The target is an integral membrane protein from Fusarium, or possibly one domain of it: MASGAFFNPRVLLLTTPLVSSSITLWFARDQSFFLSLFTKAPIERQKANEIIPGYIANFYGSGPWAVLTFVGLTFTTSIRNIWSERALLESRGSLFWYGCSAALALGHLAYVPAVAWKLRALWEDNCAGEGTDNVGMLERWLTVNNTRMFTTDLGAWVCAVVAISKTLTV

The starting design is a 65-residue minibinder: MSKRFYRFKGFSDEELVEINRELFKEARKREPGVEEFFLGFARERAGGDPELERRMLEAMEEVMQ

Predicted complex (target, then binder):
């Protein structure tokens, strides 16, 4: 045990995919919760349609960079652990689980085009070309976000938990 | 601080207060303890108008009773 250090760098790197995937999952849950209020509260649909663009613009000022950072951190640190600790991971049976966590983190990025253009349509108030109003587009976005959350984001997190549990227990 | 769009075109102050009230009621039904978070939202949505902010906070207090 390194008595003069703040951290054990090896253990920190092994556990980073859990931390970053937890943050990604929490962010997705917060987005789903707060944006679903417009589809659930008893607000007249016309009023909801009119206020959603401003609410979206106000809510998502810098969100894309945060998401990319933590998804990227899950992917890159899972891969780095596979490269730098391969013998340990093979001996503990956790190599597959780090690989799955990396793959599912990368799978999050596959949803980005669907999410990004829906958000753009909403804050530009330009959903009519897609055959819907702003409430309808928000429902479509929530469907994509919930699907991503319960597949790739939750999956990456579960795989990270299993990977770390197997790696750090005897 | 670039969040500038708390007053929305075509909405009266009364409409903004009512929309915020209904959003808060729905949020509170789903998640206890959201009150402090939503107080910050009311201030942001009022967009620096102190009378609108006061009315939004007042409406939220009525919901909590």
């Amino acid at each position: 045990m390194a008595s003069g250090a703040f951290f054990n760098p090896r253990v920190l790197l092994l556990t980073t995919p859990l931390v970053s995937s937890s943050i990604t999952l929490w962010f997705a849950r917060d987005q789903s919760f707060f944006l679903s209020l417009f589809t659930k509260a008893p607000i007249e649909r016309q009023k909801a349609n009119e206020i959603i663009p401003g609410y979206i613009a106000n809510f998502y000022g810098s969100g894309p960079w945060a998401v990319l950072t933590f998804v990227g951190l899950t992917f890159t640190t899972s891969i780095r652990n596979i490269w730098s600790e391969r013998a340990l991971l093979e001996s503990r049976g956790s190599l597959f689980w780090y690989g799955c966590s990396a793959a599912l983190a990368l799978g999050h990025l596959a949803y980005v085009p669907a999410v990004a253009w829906k958000l753009r349509a909403l804050w530009e108030d330009n959903c009519a070309g897609e055959g819907t109003d702003n409430v309808g587009m928000l429902e479509r976005w929530l469907t994509v976000n919930n699907t991503r959350m319960f597949t790739t984001d939750l999956g990456a997190w579960v795989c990270a938990v299993v990977a770390i549990s197997k790696t750090l227990t005897v | 601080m670039s969040k500038r769009f708390y007053r929305f075109k075509g909405f009266s102050d009364e409409e903004l207060v009512e929309i915020n009230r209904e959003l808060f009621k729905e949020a509170r039904k789903r998640e206890p303890g959201v009150e402090e978070f939503f107080l910050g939202f009311a201030r942001e949505r009022a967009g620096g108008d102190p009378e609108l902010e006061r009315r939004m906070l007042e409406a939220m207090e009525e919901v909590m009773q």

The site on the target is mostly helical. Phe33, Phe34, Leu37 and Phe38 form a hydrophobic patch, bordered by Trp26, Arg29, Asp30, Ser36 and Lys40. A loop from Ala41 to Ile43 leads to a second surface bearing Ile51, Tyr55, Asn58 and Phe59. The binder covers this site with its N-terminal loop and first two helices.

All structures and outcomes here are computed rather than measured, so every effect on binding is a prediction. Each candidate is made from, and compared with, the best design so far, called the template.

## Candidate 1

E15D/I19W/R30Q/E31I alters the binder's first helix and the following loop. Glu15 grazes target Lys47, and Ile19 rests on target Ile51. Arg30 hydrogen-bonds to target Ser36, while Glu31 forms a salt bridge with target Arg29.

The modelled interaction gets weaker, and the candidate cannot be placed reliably. Lost polar partners or crowding by tryptophan could be responsible.

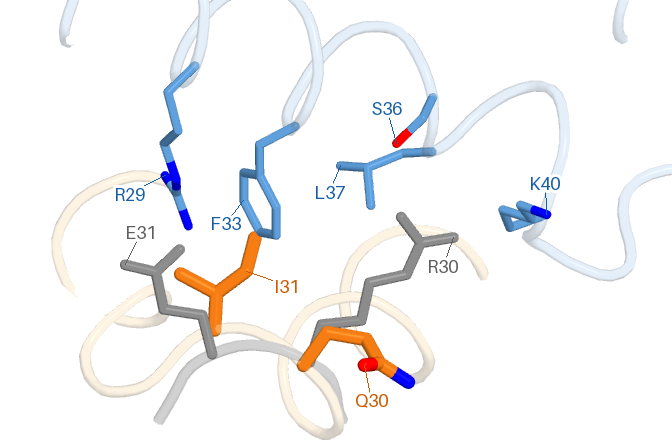
R30Q/E31I laid onto the template's pose near target Arg29, Phe33 and Ser36, with old side chains gray, new ones orange and target residues blue. Only one of the repeated predictions is pictured each time, with dashes for its possible hydrogen bonds; some don't hold up in repeat predictions, and the text doesn't count them.

## Candidate 2

F8P/F37R replaces two binder rings: Phe8, against target Ile51 and Gly54, and Phe37, against target Phe34.

The pair is expected to help, and this becomes the template. Pro8 keeps the contact with target Ile51. Arg37 lies against target Trp26 and Phe34 and forms a salt bridge with Asp30, despite the target's Arg29 nearby. A long side chain with a charged tip plausibly suits this border between aromatic and polar surface, though neither change is tested alone.

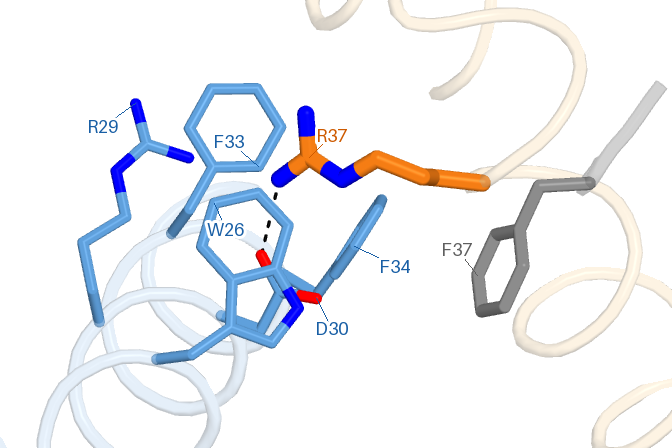
F37R beside target Trp26, Arg29, Asp30 and Phe34.

## Candidate 3

R30N/R37E exchanges two binder arginines. Arg30 hydrogen-bonds to target Ser36 and the Lys40 backbone, and Arg37 pairs with target Asp30.

The modelled interaction becomes much weaker, with no dependable bound structure. Asparagine may be too short for the bonds made from position 30, but its effect cannot be separated from the charge reversal.

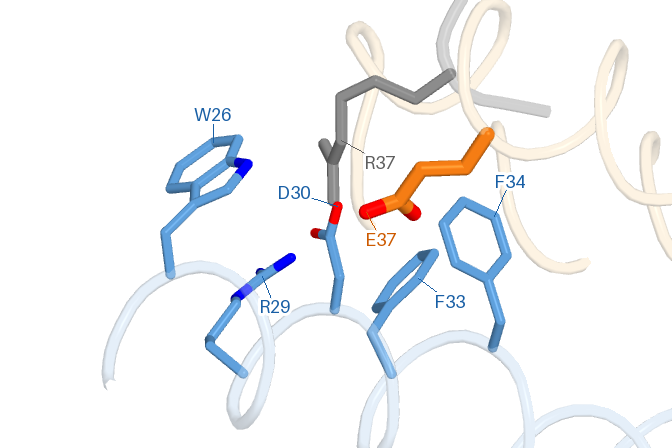
R37E laid onto the template's pose near target Arg29 and Asp30.

## Candidate 4

In Y6H/R37W, the outgoing Tyr6 touches target Ala57 and Asn58, while Arg37 meets target Trp26, Asp30 and Phe34.

These changes are expected to hurt. His6 keeps only a backbone hydrogen bond to target Asn58. Trp37 touches target Phe34, but the salt bridge is gone and binder Val34 and Phe38 lose that ring, suggesting that tryptophan displaces its neighbours.

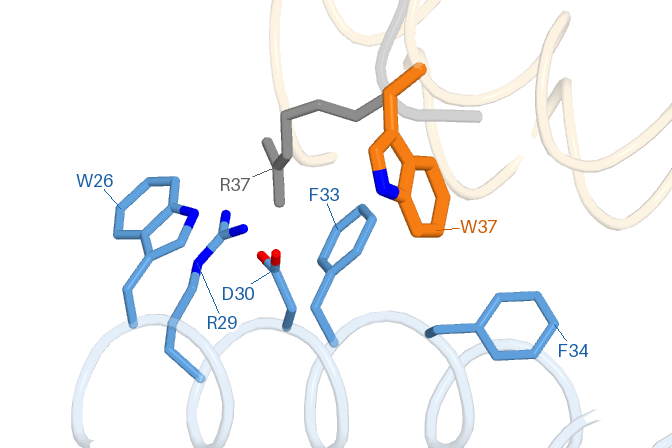
R37W beside target Trp26, Asp30 and Phe34.

## Candidate 5

Y6I/F11V/F38Y/F41V changes four binder aromatics. Tyr6 lies against target Ala57 and Asn58, Phe11 against target Glu50 and Ile51, and both Phe38 and Phe41 against target Phe34. Phe41 also reaches the target's Phe38 and Tyr55.

The result is a far weaker modelled interaction with uncertain geometry. Smaller, branched side chains probably cannot cover the surface that the rings did.

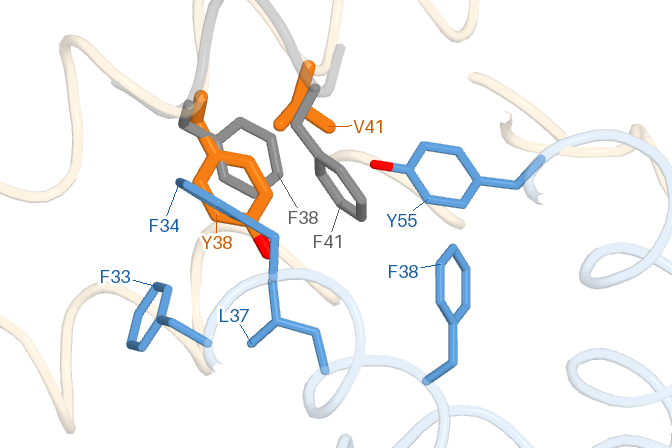
F38Y/F41V laid onto the template's pose near target Phe34, Phe38 and Tyr55.

## Candidate 6

L16Y/E44K replaces binder Leu16, which brushes target Ile51, and Glu44, which hydrogen-bonds to target Tyr55.

Predicted binding is essentially unchanged, so the template stays. Tyr16 settles against target Ile51, and Lys44 lies along target Tyr55 and Phe59 without the bond to tyrosine. Added packing may offset lost hydrogen bonding.

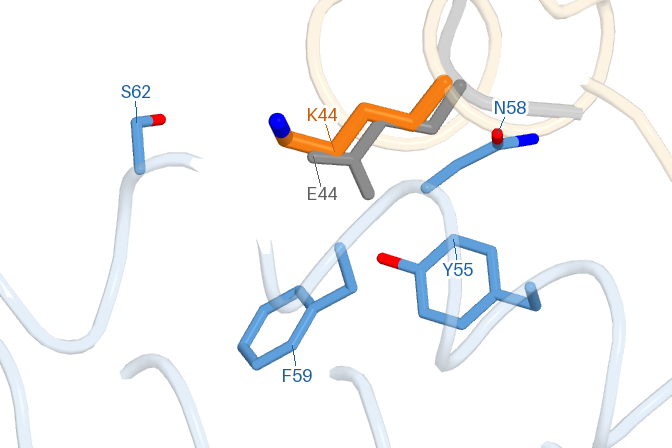
E44K beside target Tyr55, Asn58 and Phe59.

## Candidate 7

R37A/F38W changes two binder neighbours that touch target Phe34. Arg37 also engages target Trp26 and Asp30.

The modelled interaction weakens. Ala37 makes no lasting contact, while Trp38 reaches target Phe34 and Leu37. The larger ring apparently fails to make up for the missing arginine, or may itself fit poorly.

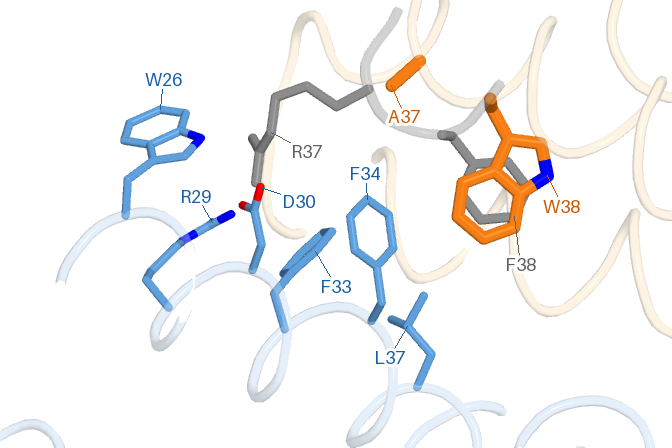
R37A/F38W beside target Asp30, Phe34 and Leu37.

## Candidate 8

L23F/R30V acts on the binder's first helix. Leu23 nestles among target Leu37, Phe38 and Ile43, and Arg30 bonds to target Ser36 and Lys40.

This is expected to hurt badly, and no reliable complex emerges. Valine cannot make side-chain hydrogen bonds, and phenylalanine may overfill the space around position 23.

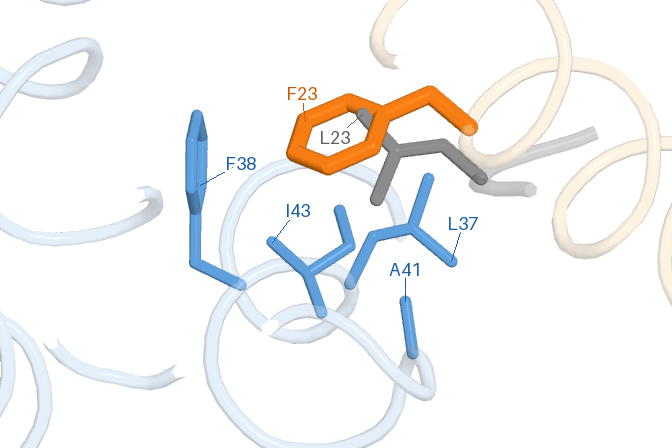
L23F among target Leu37, Phe38, Ala41 and Ile43.

## Candidate 9

R30K/R45L replaces binder Arg30, with its bonds to target Ser36 and Lys40, and Arg45, which leans on target Tyr55.

The modelled interaction gets much stronger, and both changes enter the template. Yet Lys30 touches only target Phe33, and Leu45 merely skims target Ile51 and Tyr55. The contacts do not explain the gain.

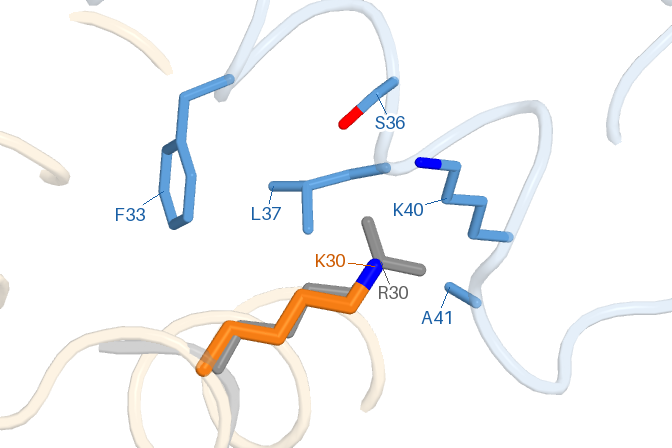
R30K beside target Phe33, Ser36 and Lys40.

## Candidate 10

F5K/P8Y/R37E/E44Q spans the binder's N-terminal loop and second helix. Phe5 grazes target Asn58, Pro8 touches target Ile51, Arg37 pairs with target Asp30, and Glu44 meets target Tyr55 and Asn58.

The modelled interaction holds about level, and the changes are not kept. Glu37 now pairs with target Arg29 while sitting near Asp30, so this mixed patch seems to offer either charge a partner. Tyr8 adds contacts with target Gly54 and Tyr55 and a hydrogen bond to Asn58, which could mask a cost elsewhere.

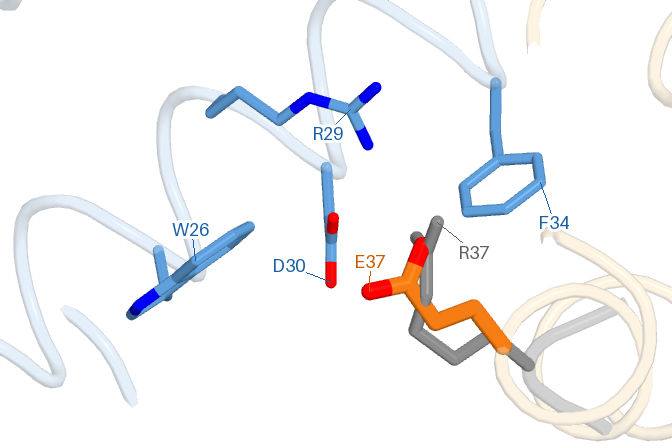
R37E beside target Arg29, Asp30 and Phe34.

## Candidate 11

In F5N/A27R/E31V/E44F, binder Phe5 and Glu44 start beside target Asn58. Ala27 sits against target Phe33 and Leu37, and Glu31 pairs with target Arg29.

A much weaker modelled interaction follows. Arg27 gains a hydrogen bond to target Ser36 and Phe44 extends to target Ile51 and Gly54, but Val31 cannot form the salt bridge, and binder Lys30 loses target Phe33. The missing charge pair, or crowding at position 27, may outweigh the additions.

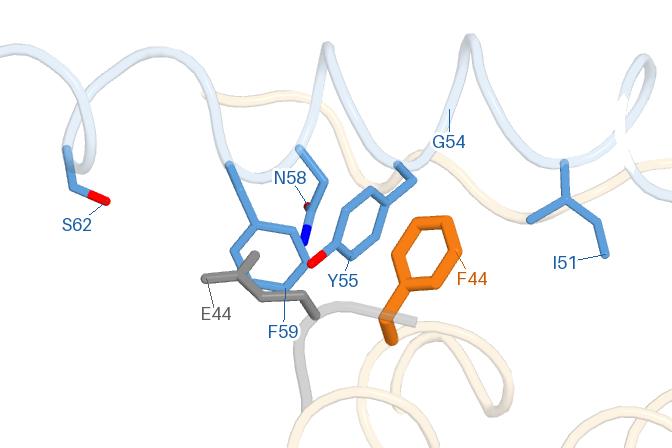
E44F beside target Ile51, Gly54, Tyr55 and Asn58.

## Candidate 12

R4F/E22V/K30R/E44M starts from a binder Arg4 with no steady partner and a Glu22 only just reaching target Pro42 and Ile43. Lys30 touches target Phe33, and Glu44 touches target Tyr55 and Asn58.

Together the changes are expected to help, and all are carried forward. Phe4 meets target Asn58, Val22 rests on target Pro42 and Ile43, and Met44 adds target Phe59. Arg30 regains its bonds to target Ser36 and Lys40. Nonpolar side chains probably suit these surfaces better than glutamate, although no single change can be credited.

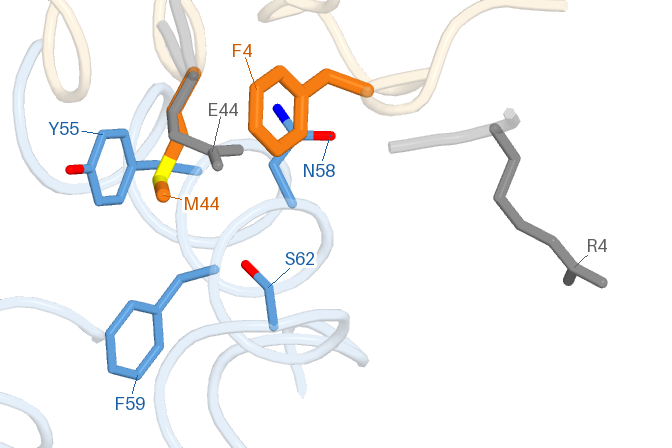
R4F/E44M beside target Tyr55, Asn58 and Phe59.

## Candidate 13

F38M/G47T replaces binder Phe38, against target Phe34, and Gly47, a loop residue in slight contact with target Asn58.

The modelled interaction weakens sharply. Met38 touches target Phe34 and Leu37, and Thr47 remains peripheral, but binder Arg30 loses its hydrogen bonds. Removing the ring or restricting the glycine loop may shift how the binder sits.

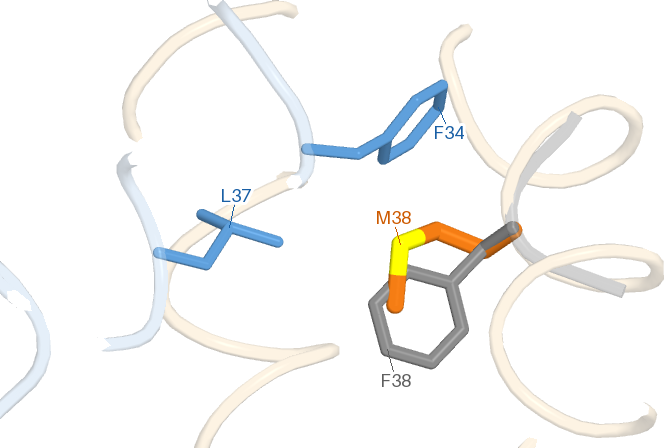
F38M beside target Phe34 and Leu37.

## Candidate 14

In F4R/R37P/F41Y/M44A, binder Phe4 starts against target Asn58 and Arg37 is paired with target Asp30. Phe41 spans target Phe34, Leu37, Phe38 and Tyr55, while Met44 reaches target Phe59.

The combination is expected to hurt greatly. Tyr41 hydrogen-bonds to target Asp30 but leaves the target's Leu37 and Phe38, and Arg4 and Ala44 make less contact. Pro37 loses the salt bridge and probably distorts the second helix.

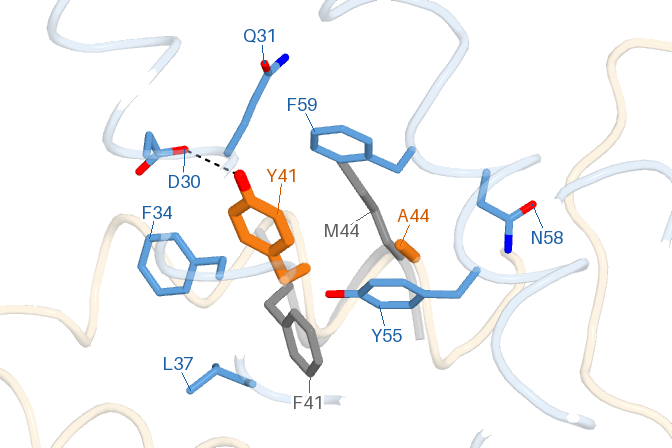
F41Y/M44A beside target Asp30, Phe34, Tyr55 and Phe59.

## Candidate 15

Y6H/F11I/A27V/R37A affects both ends of the interface. Binder Tyr6 covers target Gly54, Ala57 and Asn58, and Phe11 covers target Lys47, Glu50 and Ile51. Ala27 meets target Phe33 and Leu37, and Arg37 pairs with target Asp30.

The modelled interaction is far weaker. Ile11 and Val27 keep the same partners, but His6 hardly reaches the target and Ala37 retains only target Phe34. Losses at positions 6 and 37 are the likeliest causes.

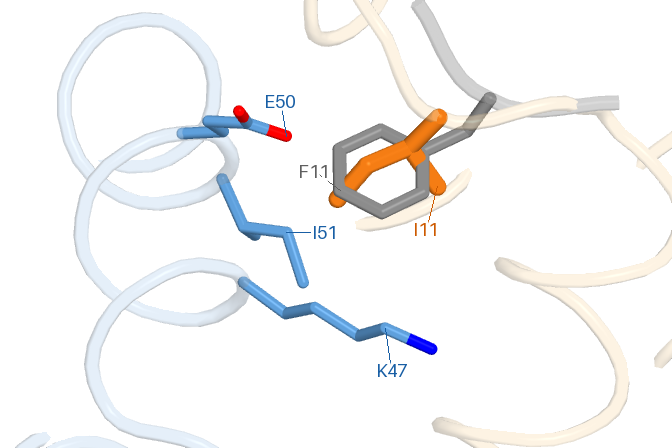
F11I beside target Lys47, Glu50 and Ile51.

## Candidate 16

L23F/E26M/R30H/F41V changes binder Leu23 and Phe41, which both touch target Leu37. It also replaces Glu26, against target Ala41 and Pro42, and Arg30, bonded to target Ser36 and Lys40.

Predicted binding falls steeply, and the binder's placement is unresolved. As in candidates 5 and 8, which share F41V and L23F respectively, a poorer hydrophobic fit may contribute.

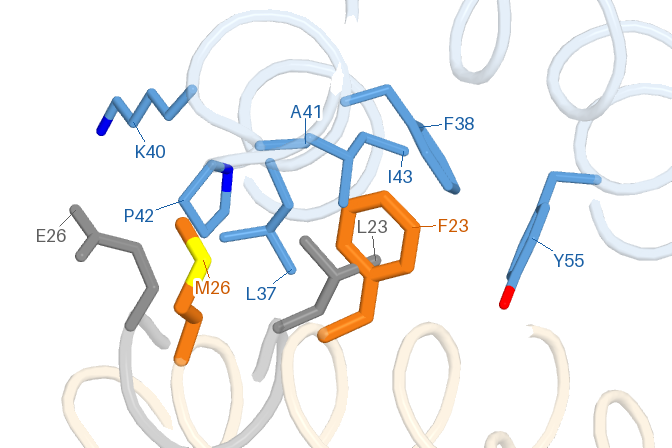
L23F/E26M beside target Leu37, Ala41, Pro42 and Ile43.

## Candidate 17

E26I/F38L replaces binder Glu26, beside target Ala41 and Pro42, and binder Phe38, beside target Phe34.

The pair is expected to hurt severely. Ile26 keeps only target Ala41, Leu38 has no stable contact, and binder Phe41 also loses target Phe34. This suggests that the ring at position 38 helps organize the surrounding aromatic cluster.

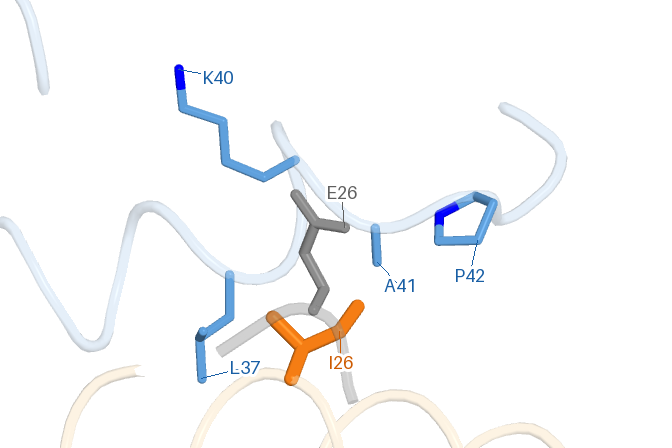
E26I beside target Lys40, Ala41 and Pro42.

## Candidate 18

E26Y/R30K/R37H/L57F replaces binder Glu26 at the target loop, Arg30 at target Ser36 and Lys40, and Arg37 at target Asp30. Binder Leu57 has no regular target contact.

The modelled interaction gets weaker. Tyr26 adds target Leu37 and Lys40, His37 hydrogen-bonds to target Tyr55, and Phe57 stays unengaged. These gains apparently do not repay the arginines' lost polar bonds and the separation of binder Phe41 from target Phe34 and Leu37.

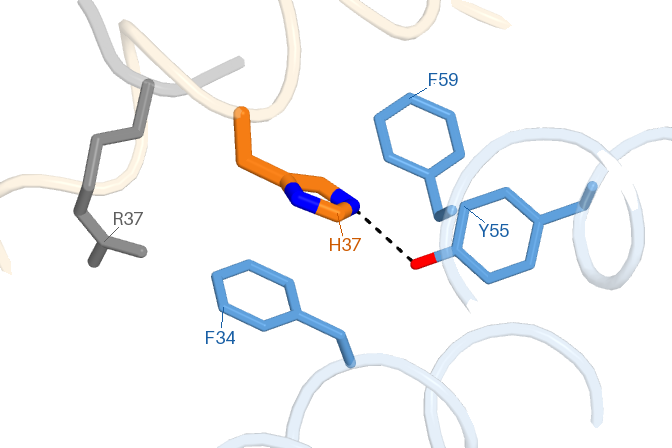
R37H near target Phe34, Tyr55 and Phe59, with the template laid onto the candidate's pose.

## The resulting design

Candidate 12 is the best overall: MSKFFYRPKGFSDEELVEINRVLFKEARKREPGVEERFLGFARMLAGGDPELERRMLEAMEEVMQ

It differs from the start by R4F/F8P/E22V/F37R/E44M/R45L, and its modelled interaction is much stronger.

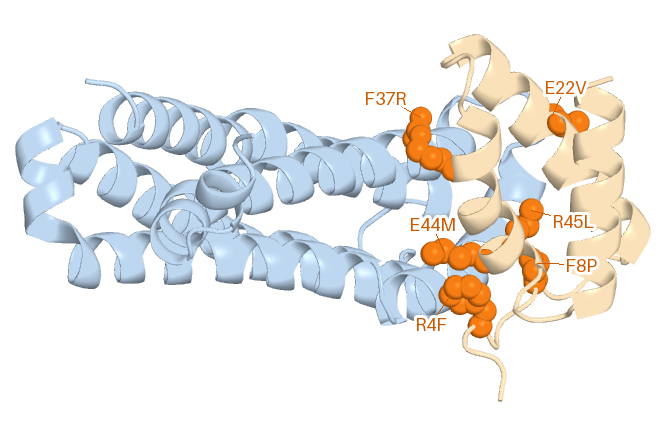
The whole complex, with the target pale blue, the binder pale orange and side chains that differ from the start as orange spheres.

## What the target wants

The predictions favor a closely fitted hydrophobic centre. Binder Leu23, Ala27, Val34, Phe38 and Phe41 cover the patch around target Phe33, Phe34 and Leu37, while binder Pro8, Phe11 and Ile19 surround target Ile51. At the edges, the preferred binder has Phe4 and Tyr6 against target Asn58, and nonpolar residues at 22, 44 and 45, although 44 also tolerates long polar side chains.

Along the polar rim, the predictions favor arginine or lysine at binder position 30, glutamate at 31 facing target Arg29, and arginine at 37 facing target Asp30. Glutamate at 37 is tolerated in one combination.

Because the changes come in groups, the cautions are tentative. The predictions disfavor shorter side chains at binder position 30, uncharged ones at 31 or 37, added bulk at 23 or 27, and replacement of Tyr6, Glu26, Phe38 or Phe41. Extra contacts seldom appear to help when they come at the expense of the central rings or the charge pairs beside them.